Scientist: The target is a Klebsiella protein of the alpha-L-rhamnosidase family, possibly just one domain of it. The site is a surface of beta strands bearing a mix of hydrophobic, polar and charged side chains, and the binder is a nanobody.

Target sequence: MLSINYQTENIIVDHLPIMVCWSTNYPQKSFSIKVYKGAELVSLIAREGNNTIVTLDAISLQSFTSYTIEVLTHGDNGENNVFKNSFYDQ

Starting nanobody: EVKLVESGGGLVQPGGSLRLSCAASGSTSSLAFMGWYRQTPGKQRDLVADIQPFGGTSYGDSVKGRFTISRDNTKNTVYLQMNSLKPEDTAVYYCYGLTEELIKYWGQGTQVTVSS

Predicted structure:
């Protein structure tokens, strides 16, 4: 499970699916998730709702490769946060 | 298919403002993000700002607090309000759209020049 709010080095994943989780300090209206390999965007999810756990199962990961994940959360009162983390697919 | 048309570029003095517009047409309901990249000669395109359909936004570090992206969903148009412009903001600004299938659409670009 990847927790995005707290940056943790050396996160290693073995197989899909990957559970991604976060928390907000406001009522969430929507979120998006971007996954990058270097500068290349390899996965994108954008949904309305208050979900704070999402499963990544529709992306192709390469072994021995580092990825960056960004979670954007948006609230009803215009709150807007971007959280970033990295993971390595073994 | 999506077509993106930019407008609003031009020459402006340092400290000035410009507003860019990007109108999207075609299969626009498939777009997850719309926004702006910029590019100087010999360099890669850099993210300036983007906006998702539900109002979430992100900005490049060099433009935070000076640029504001907004979207009019009824017109499928995104705007970039650029304030406190600096010579370093001189670039070709490209509108882009991005689907959940990771299909990218680019406009032709509009030149922004910040010079005295």
């Amino acid at each position: 499970m990847l927790s995005i709010n707290y940056q943790t080095e050396n996160i290693i994943v073995d197989h899909l699916p990957i559970m991604v989780c976060w928390s907000t300090n406001y009522p969430q209206k929507s979120f998006s998730i971007k996954v990058y390999k270097g500068a290349e965007l390899v996965s994108l999810i954008a949904r309305e709702g208050n979900n704070t756990i999402v499963t990544l199962d529709a992306i192709s990961l390469q072994s021995f490769t580092s990825y960056t994940i960004e979670v954007l959360t948006h609230g009803d009162n215009g709150e807007n946060n971007v959280f970033k983390n990295s993971f390595y697919d073994q | 298919e999506v077509k993106l048309v930019e407008s609003g570029g031009g020459l402006v003095q340092p400290g000035g403002s410009l507003r860019l517009s990007c109108a999207a047409s075609g299969s626009t309901s498939s777009l997850a993000f719309m926004g702006w990249y910029r590019q100087t000669p010999g360099k890669q395109r850099d993210l300036v700002a983007d906006i998702q359909p539900f109002g979430g936004t992100s900005y490049g570090d060099s433009v935070k607090g000076r640029f504001t992206i907004s979207r009019d969903n009824t017109k499928n148009t995104v705007y970039l309000q650029m304030n406190s412009l600096k010579p370093e903001d001189t670039a070709v600004y490209y509108c882009y759209g991005l689907t959940e299938e990771l299909i990218k659409y680019w406009g032709q670009g509009t030149q922004v020049t910040v010079s005295s």

Colleague: Numbering runs sequentially along each chain, with no antibody scheme. All structures and binding outcomes here are computed, and none has been checked by experiment. Each variant is built on the best design so far, the incumbent, and compared with it.

Scientist: What does F33L/D50T do to the starting nanobody?

Colleague: It is predicted to be harmful. In the incumbent, Phe33 of CDR1 rests against the target's Ser32, Lys34 and Leu44, while Asp50 of CDR2 forms a salt bridge with that same lysine. The variant has no reliable docked position. Losing the ring, the charge or both could be responsible.

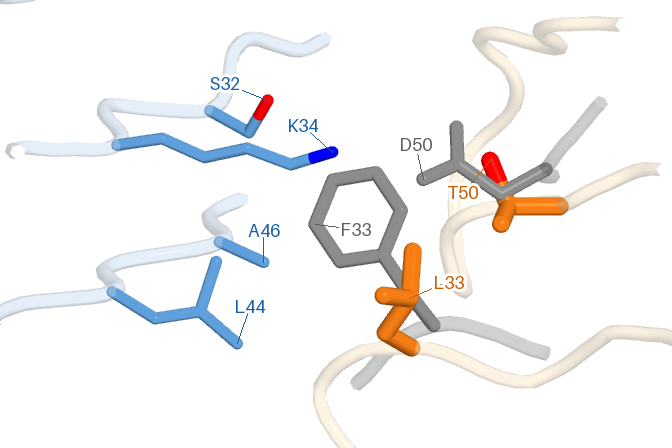
F33L/D50T near target Ser32, Lys34 and Leu44, with old side chains in gray, new ones in orange and target residues in blue. These views use one predicted model apiece and draw its polar contacts as dashes; the text goes by what most predictions agree on, which may be fewer bonds.

Scientist: How about Q52D, in CDR2?

Colleague: That variant is predicted to bind much more tightly. Gln52 hydrogen-bonds to the target's Ser30 and Ser32. Aspartate keeps only the Ser32 bond, and the binder's Phe54 gains contact with target Ala46. A shorter side chain may let the loop settle better, though these contacts hardly explain so large a gain. Q52D is carried forward in the new incumbent.

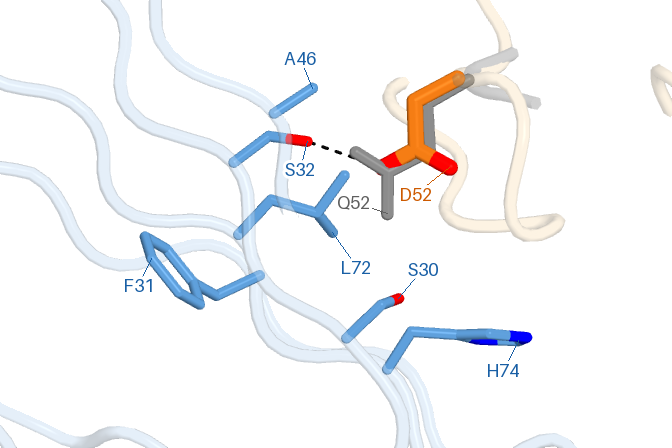
Q52D with target Ser30, Ser32 and Ala46.

Scientist: And D52P/F54S?

Colleague: A large predicted loss, with no dependable placement on the target. Proline cannot make Asp52's side-chain bond to target Ser32. Serine removes the Phe54 ring, which lies against target Ser30, Ala46, Arg47 and Glu48. Either substitution could be enough, and this pair cannot separate them.

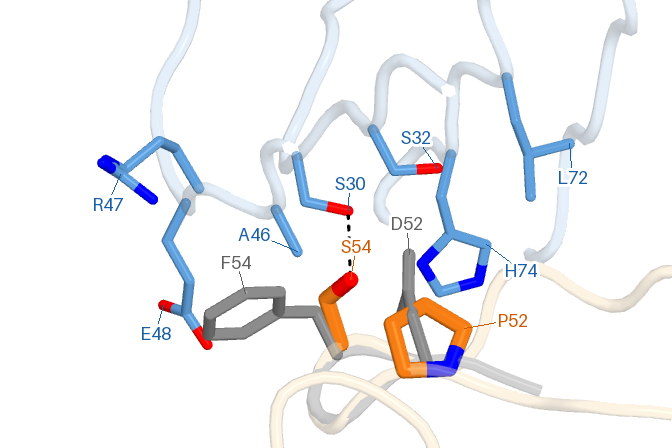
D52P/F54S beside target Ser32, Ala46, Arg47 and Glu48.

Scientist: What happens with G56T/T57H, further along CDR2?

Colleague: It is predicted to be harmless, with no real gain. Gly56 only grazes the target, whereas threonine hydrogen-bonds to target Ser30 and meets Phe31, Leu72, Thr73 and His74. His57 preserves Thr57's hydrogen bonding to target Asn80. The binder's Gly55 gains a backbone bond to His74, and contact with target Ala46 passes from Phe54 to Asp52. Extra contacts need not mean a better interface, and the incumbent stays.

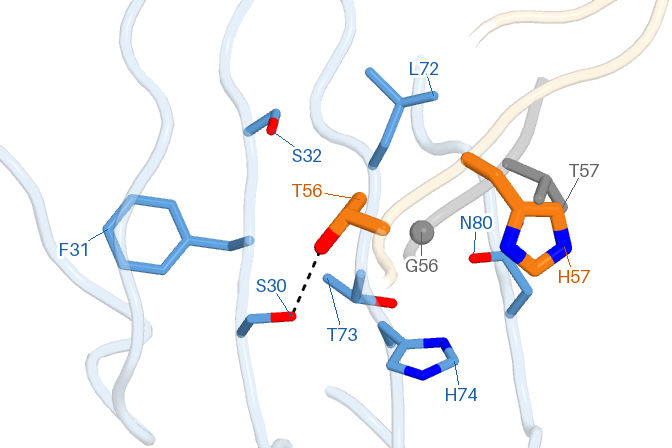
G56T/T57H among target Ser30, Leu72, His74 and Asn80.

Scientist: Does K104M in CDR3 change anything?

Colleague: Affinity is expected to stay about the same. Neither lysine nor methionine keeps up a contact with the target here, so the charge seems to matter little in this design. Lys104 is retained.

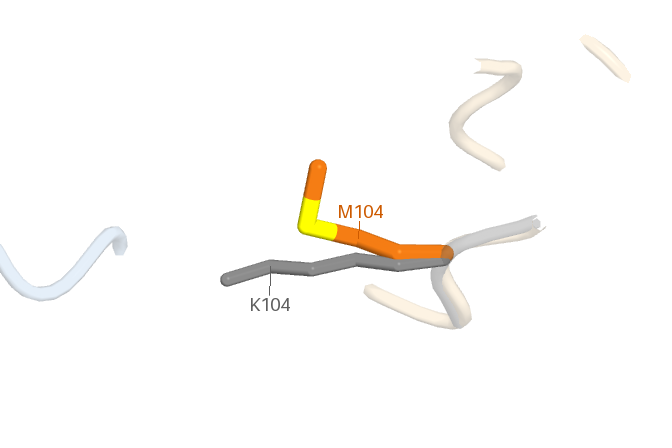
K104M, with no target residue near enough to be drawn.

Scientist: What about D52Y/G56D?

Colleague: The pair is expected to reduce affinity sharply, and the complex has no well-defined arrangement. Tyrosine puts a bulky ring where Asp52 bonds to target Ser32, and aspartate brings a charge close to target Leu72. Crowding and a poorly accommodated charge are both plausible causes.

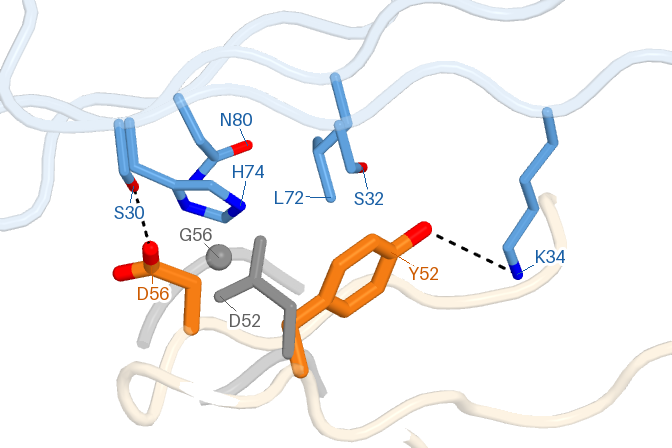
D52Y/G56D with target Ser32, Leu72 and His74.

Scientist: And G56A by itself?

Colleague: It is predicted to bind more weakly. Where glycine only brushes the surface, alanine presses against the target's Leu72 and His74, and the binder's Phe33 also reaches Leu72. The contacts don't explain the loss. Nor can we say that only glycine fits, since threonine is tolerated alongside T57H.

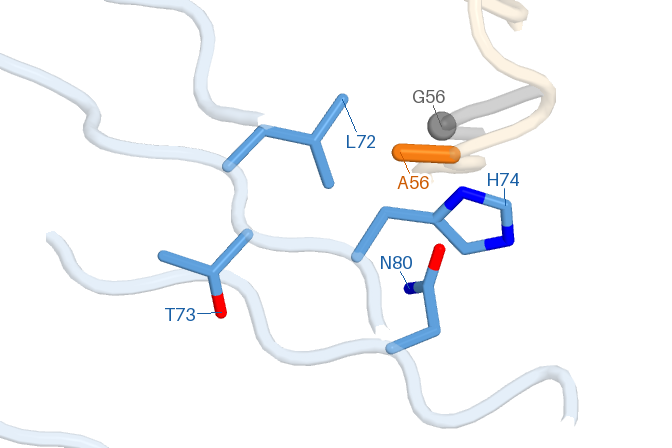
G56A next to target Leu72 and His74.

Scientist: How does T57M fare?

Colleague: It is predicted to be harmless, though no better than the incumbent. Methionine gives up threonine's side-chain hydrogen bond to target Asn80 and lies against that residue instead. The backbone bond survives, as it does with histidine, which suggests that the main chain matters more here than the side chain.

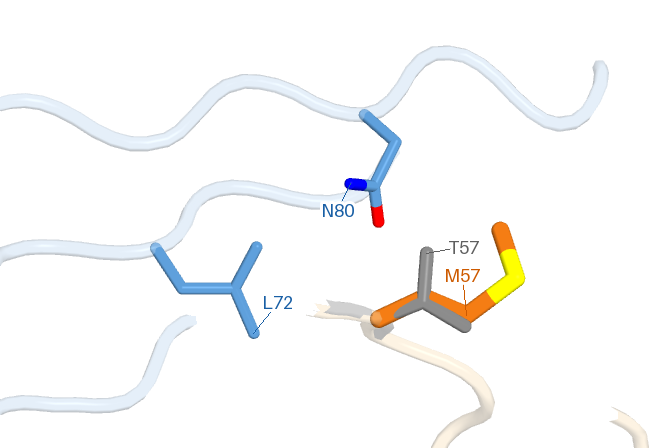
T57M alongside target Leu72 and Asn80.

Scientist: What is the outcome for D50I?

Colleague: It is predicted to be very harmful. The salt bridge from Asp50 to target Lys34 is no longer possible, and no convincing complex emerges. Isoleucine offers a hydrocarbon surface to a positive charge, which probably leaves the lysine without a suitable partner.

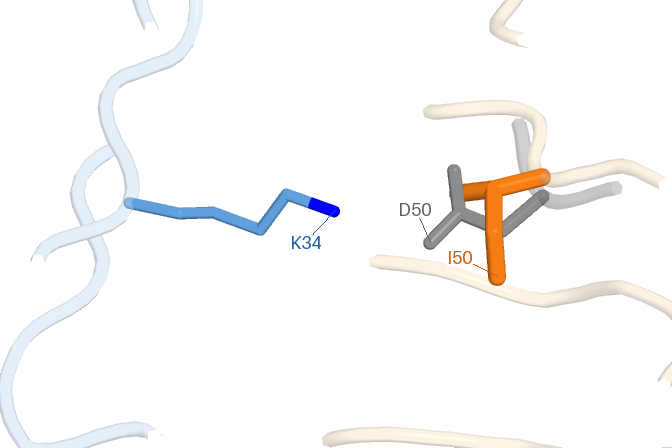
D50I facing target Lys34.

Scientist: And the combination D50Q/T57S?

Colleague: A predicted loss. Gln50 makes a hydrogen bond to target Lys34 in place of the salt bridge, and the binder's Asp52 loses its bond to target Ser32. Ser57 keeps threonine's hydrogen bonding to target Asn80. Suspicion falls on position 50, but the pair alone cannot settle it.

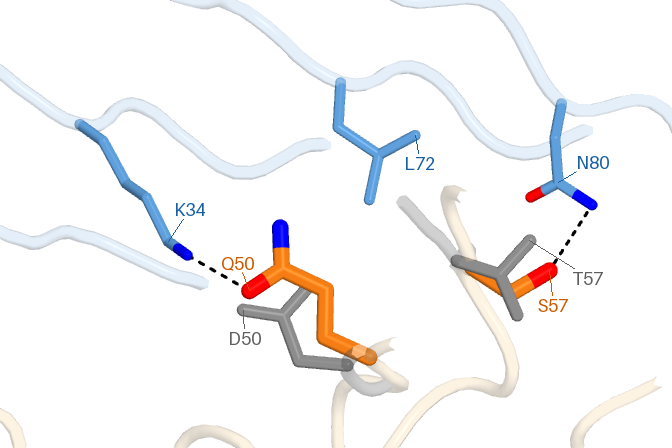
D50Q/T57S with target Lys34, Leu72 and Asn80.

Scientist: What does D50W give?

Colleague: This variant is predicted to bind more weakly. Tryptophan lies against the target's Lys34 and Leu72, where aspartate pairs with the lysine's charge. An aromatic face can sit favorably along a lysine, which may be why the loss is milder than with isoleucine, but it apparently cannot replace the salt bridge.

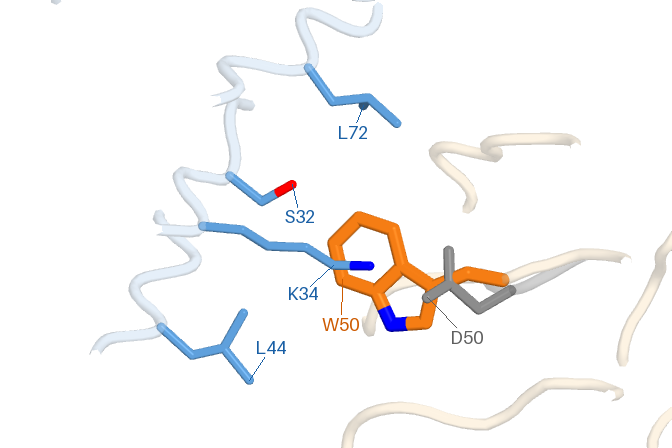
D50W by target Lys34 and Leu72.

Scientist: How does F54P compare with the incumbent?

Colleague: It is expected to reduce affinity greatly, leaving the binder's position uncertain. Phe54 covers the target's Ser30, Ala46, Arg47 and Glu48, and its backbone hydrogen-bonds to target Lys29 and His74. Proline removes the aromatic ring and constrains the backbone. The serine-containing variant also lacks that ring, so lost packing is a plausible shared cause.

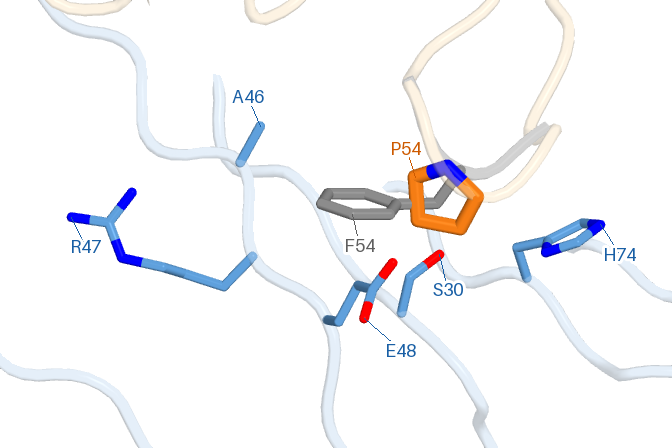
F54P near target Ser30, Ala46, Arg47, Glu48 and His74.

Scientist: And G56P?

Colleague: The result is a large predicted loss, with no settled binding mode. Gly56 makes only slight contact with target Leu72, His74 and Asn80, so there is little direct interaction to lose. More likely, rigid proline distorts the loop between Phe54 and Thr57, both of which engage the target.

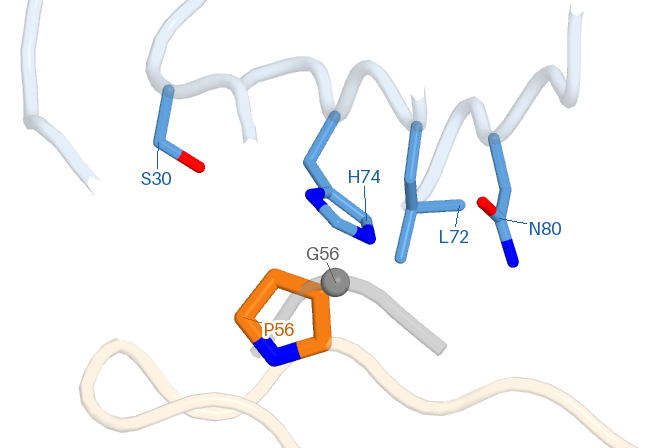
G56P beside target Leu72, His74 and Asn80.

Scientist: What about D50Q alone?

Colleague: It is predicted to be harmful. Again the salt bridge to target Lys34 becomes a hydrogen bond, and again the binder's Asp52 lets go of target Ser32. So D50Q is sufficient for a loss without T57S. A longer, neutral amide appears to be an incomplete substitute for the carboxylate, and it may unsettle the neighboring contact too.

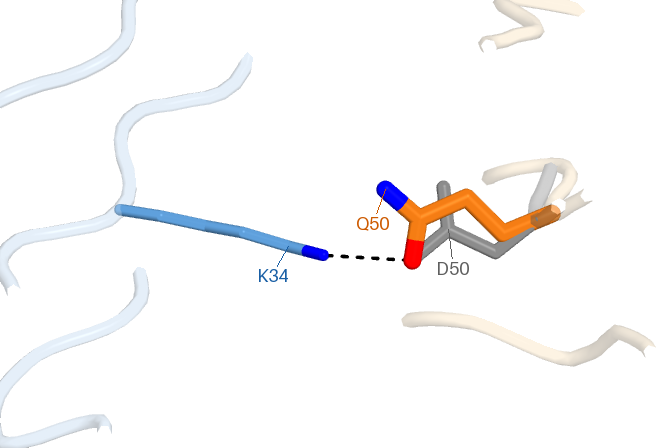
D50Q opposite target Lys34.

Scientist: What does L102K do in CDR3?

Colleague: It is predicted to bind far more weakly. Leu102 lies along the target's Leu41, Val42, Ser43 and Leu44, while lysine keeps only Ser43, and the whole nanobody shifts. Its framework residues Tyr37 and Leu47 now meet target Ala39 and Tyr36 respectively, and its Thr57 loses hold of target Asn80. A charge probably suits this largely hydrophobic stretch poorly.

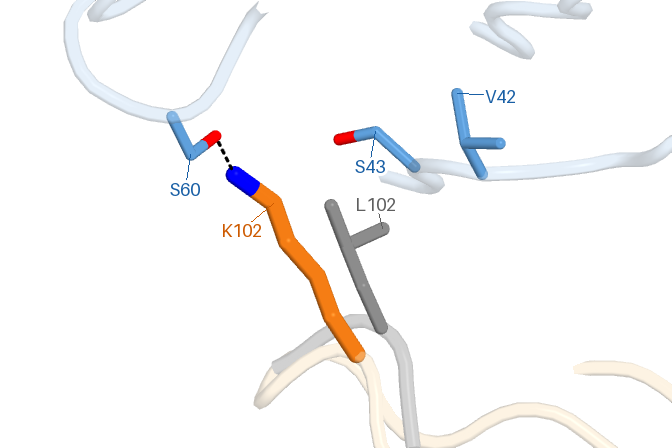
L102K with target Val42, Ser43 and Ser60, the old binder overlaid on the new pose.

Scientist: And L102W at the same position?

Colleague: It is predicted to be severely harmful, and no trustworthy docking remains. Tryptophan is hydrophobic, but much larger and flatter than the leucine that fits against target Leu41 through Leu44. Taken with lysine, it suggests that this spot selects for shape and size as well as nonpolar character.

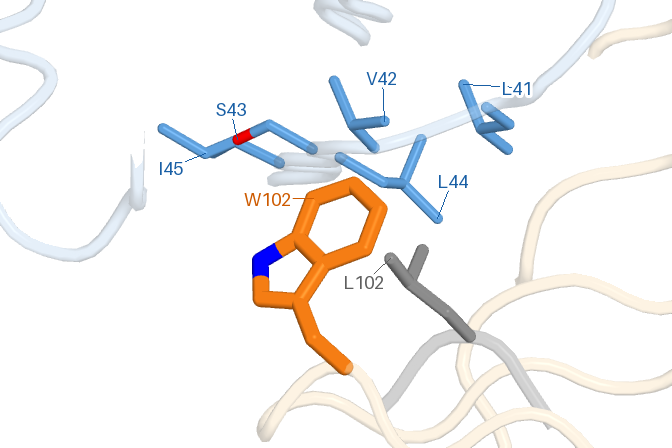
L102W along the target stretch from Leu41 to Ile45.

Scientist: How does G56M turn out?

Colleague: It is expected to reduce affinity substantially, with no clear bound arrangement. A long methionine may not fit where glycine skims the target's Leu72, His74 and Asn80. Size cannot be the whole explanation, because small alanine also loses ground while threonine, paired with T57H, does not.

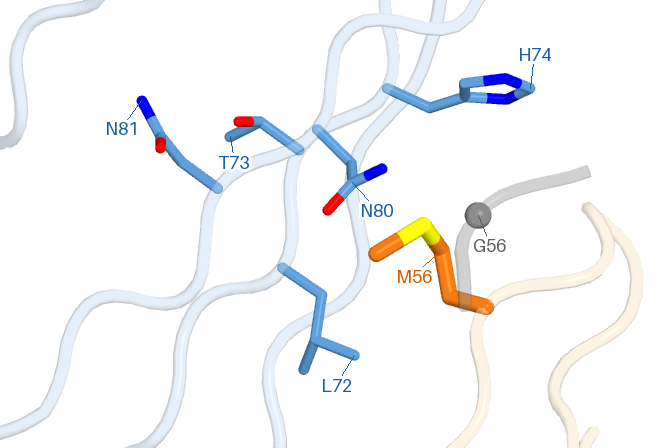
G56M near target Leu72, His74 and Asn80.

Scientist: What about F33K/S58L?

Colleague: That is a large predicted loss, and the nanobody finds no reliable seat. Lysine replaces the ring that rests on target Ser32, Lys34 and Leu44, potentially setting like charges side by side. Leucine adds bulk in CDR2, where Ser58 is only lightly in touch with target Leu72 and Val82. Repulsion is a reasonable guess, but neither substitution is isolated.

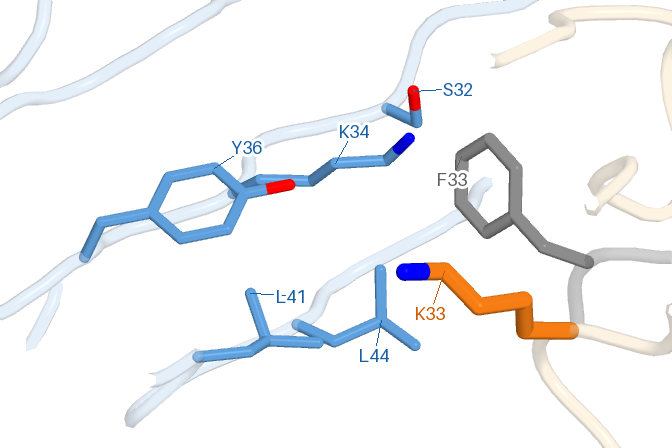
The F33K substitution with target Ser32, Lys34 and Leu44.

Scientist: And P53R/L98P?

Colleague: The pair is expected to enhance affinity. In CDR2, arginine only grazes target Ala46, as proline does. In CDR3, Pro98 keeps leucine's packing against target Leu41 and Leu44. The new contacts arise elsewhere in CDR3: Glu100 meets target Ile45, and Lys104 hydrogen-bonds to the backbone of target Leu41. Proline may hold that loop in a favorable shape, but neither substitution can be credited alone. Both are carried forward.

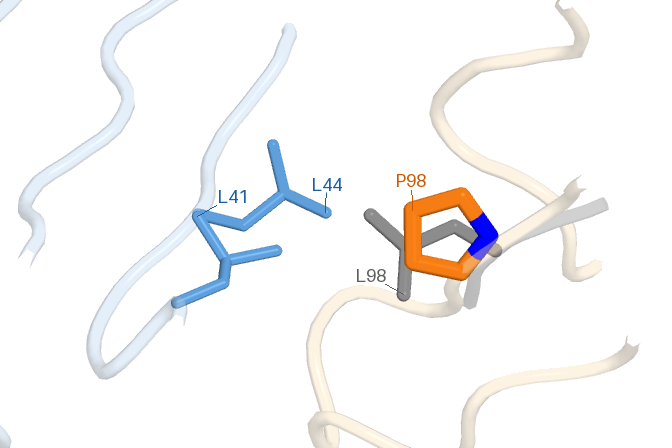
The L98P substitution against target Leu41 and Leu44.

Scientist: Which design is best overall?

Colleague: The one carrying Q52D/P53R/L98P. It is predicted to bind much more tightly than the starting nanobody, although confidence in its modelled interface is only moderate.

Final nanobody: EVKLVESGGGLVQPGGSLRLSCAASGSTSSLAFMGWYRQTPGKQRDLVADIDRFGGTSYGDSVKGRFTISRDNTKNTVYLQMNSLKPEDTAVYYCYGPTEELIKYWGQGTQVTVSS

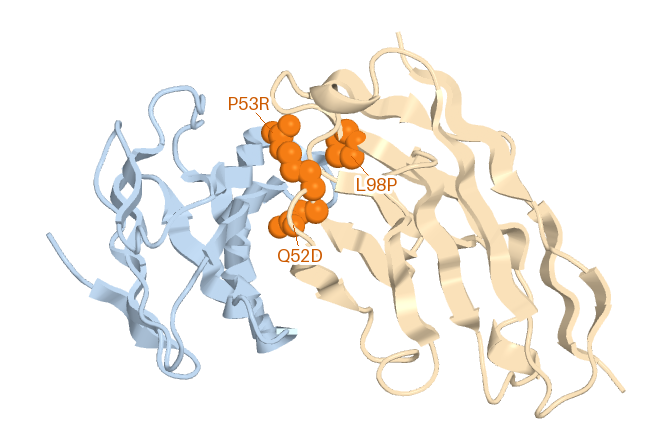
The final complex, with the target in pale blue, the binder in pale orange and side chains that differ from the start as orange spheres.

Scientist: So what does this target want from a binder?

Colleague: The predictions favor short acidic side chains at binder positions 50 and 52, with Asp50 pairing with target Lys34 and Asp52 bonding to target Ser32. They favor keeping phenylalanine at 54, over target Ser30 and Ala46 through Glu48, and at 33, against target Lys34 and Leu44, although position 33 is only ever changed in pairs. Position 57 accepts different side chains, with its backbone still bonded to target Asn80.

In CDR3, they favor moderate-sized nonpolar residues on the target's Leu41 to Leu44 stretch: leucine at 102, and proline at 98 in company with Arg53. Polar contacts border that patch in the final model. Glu100 forms a salt bridge with target Arg47 and bonds to the backbone of Ala46, while Lys104 bonds to the backbone of Leu41.

The predictions argue against removing the charge at 50, putting proline at 54, or placing lysine or tryptophan at 102. Glycine remains the safest choice at 56, where alanine, proline and methionine each bring a predicted loss.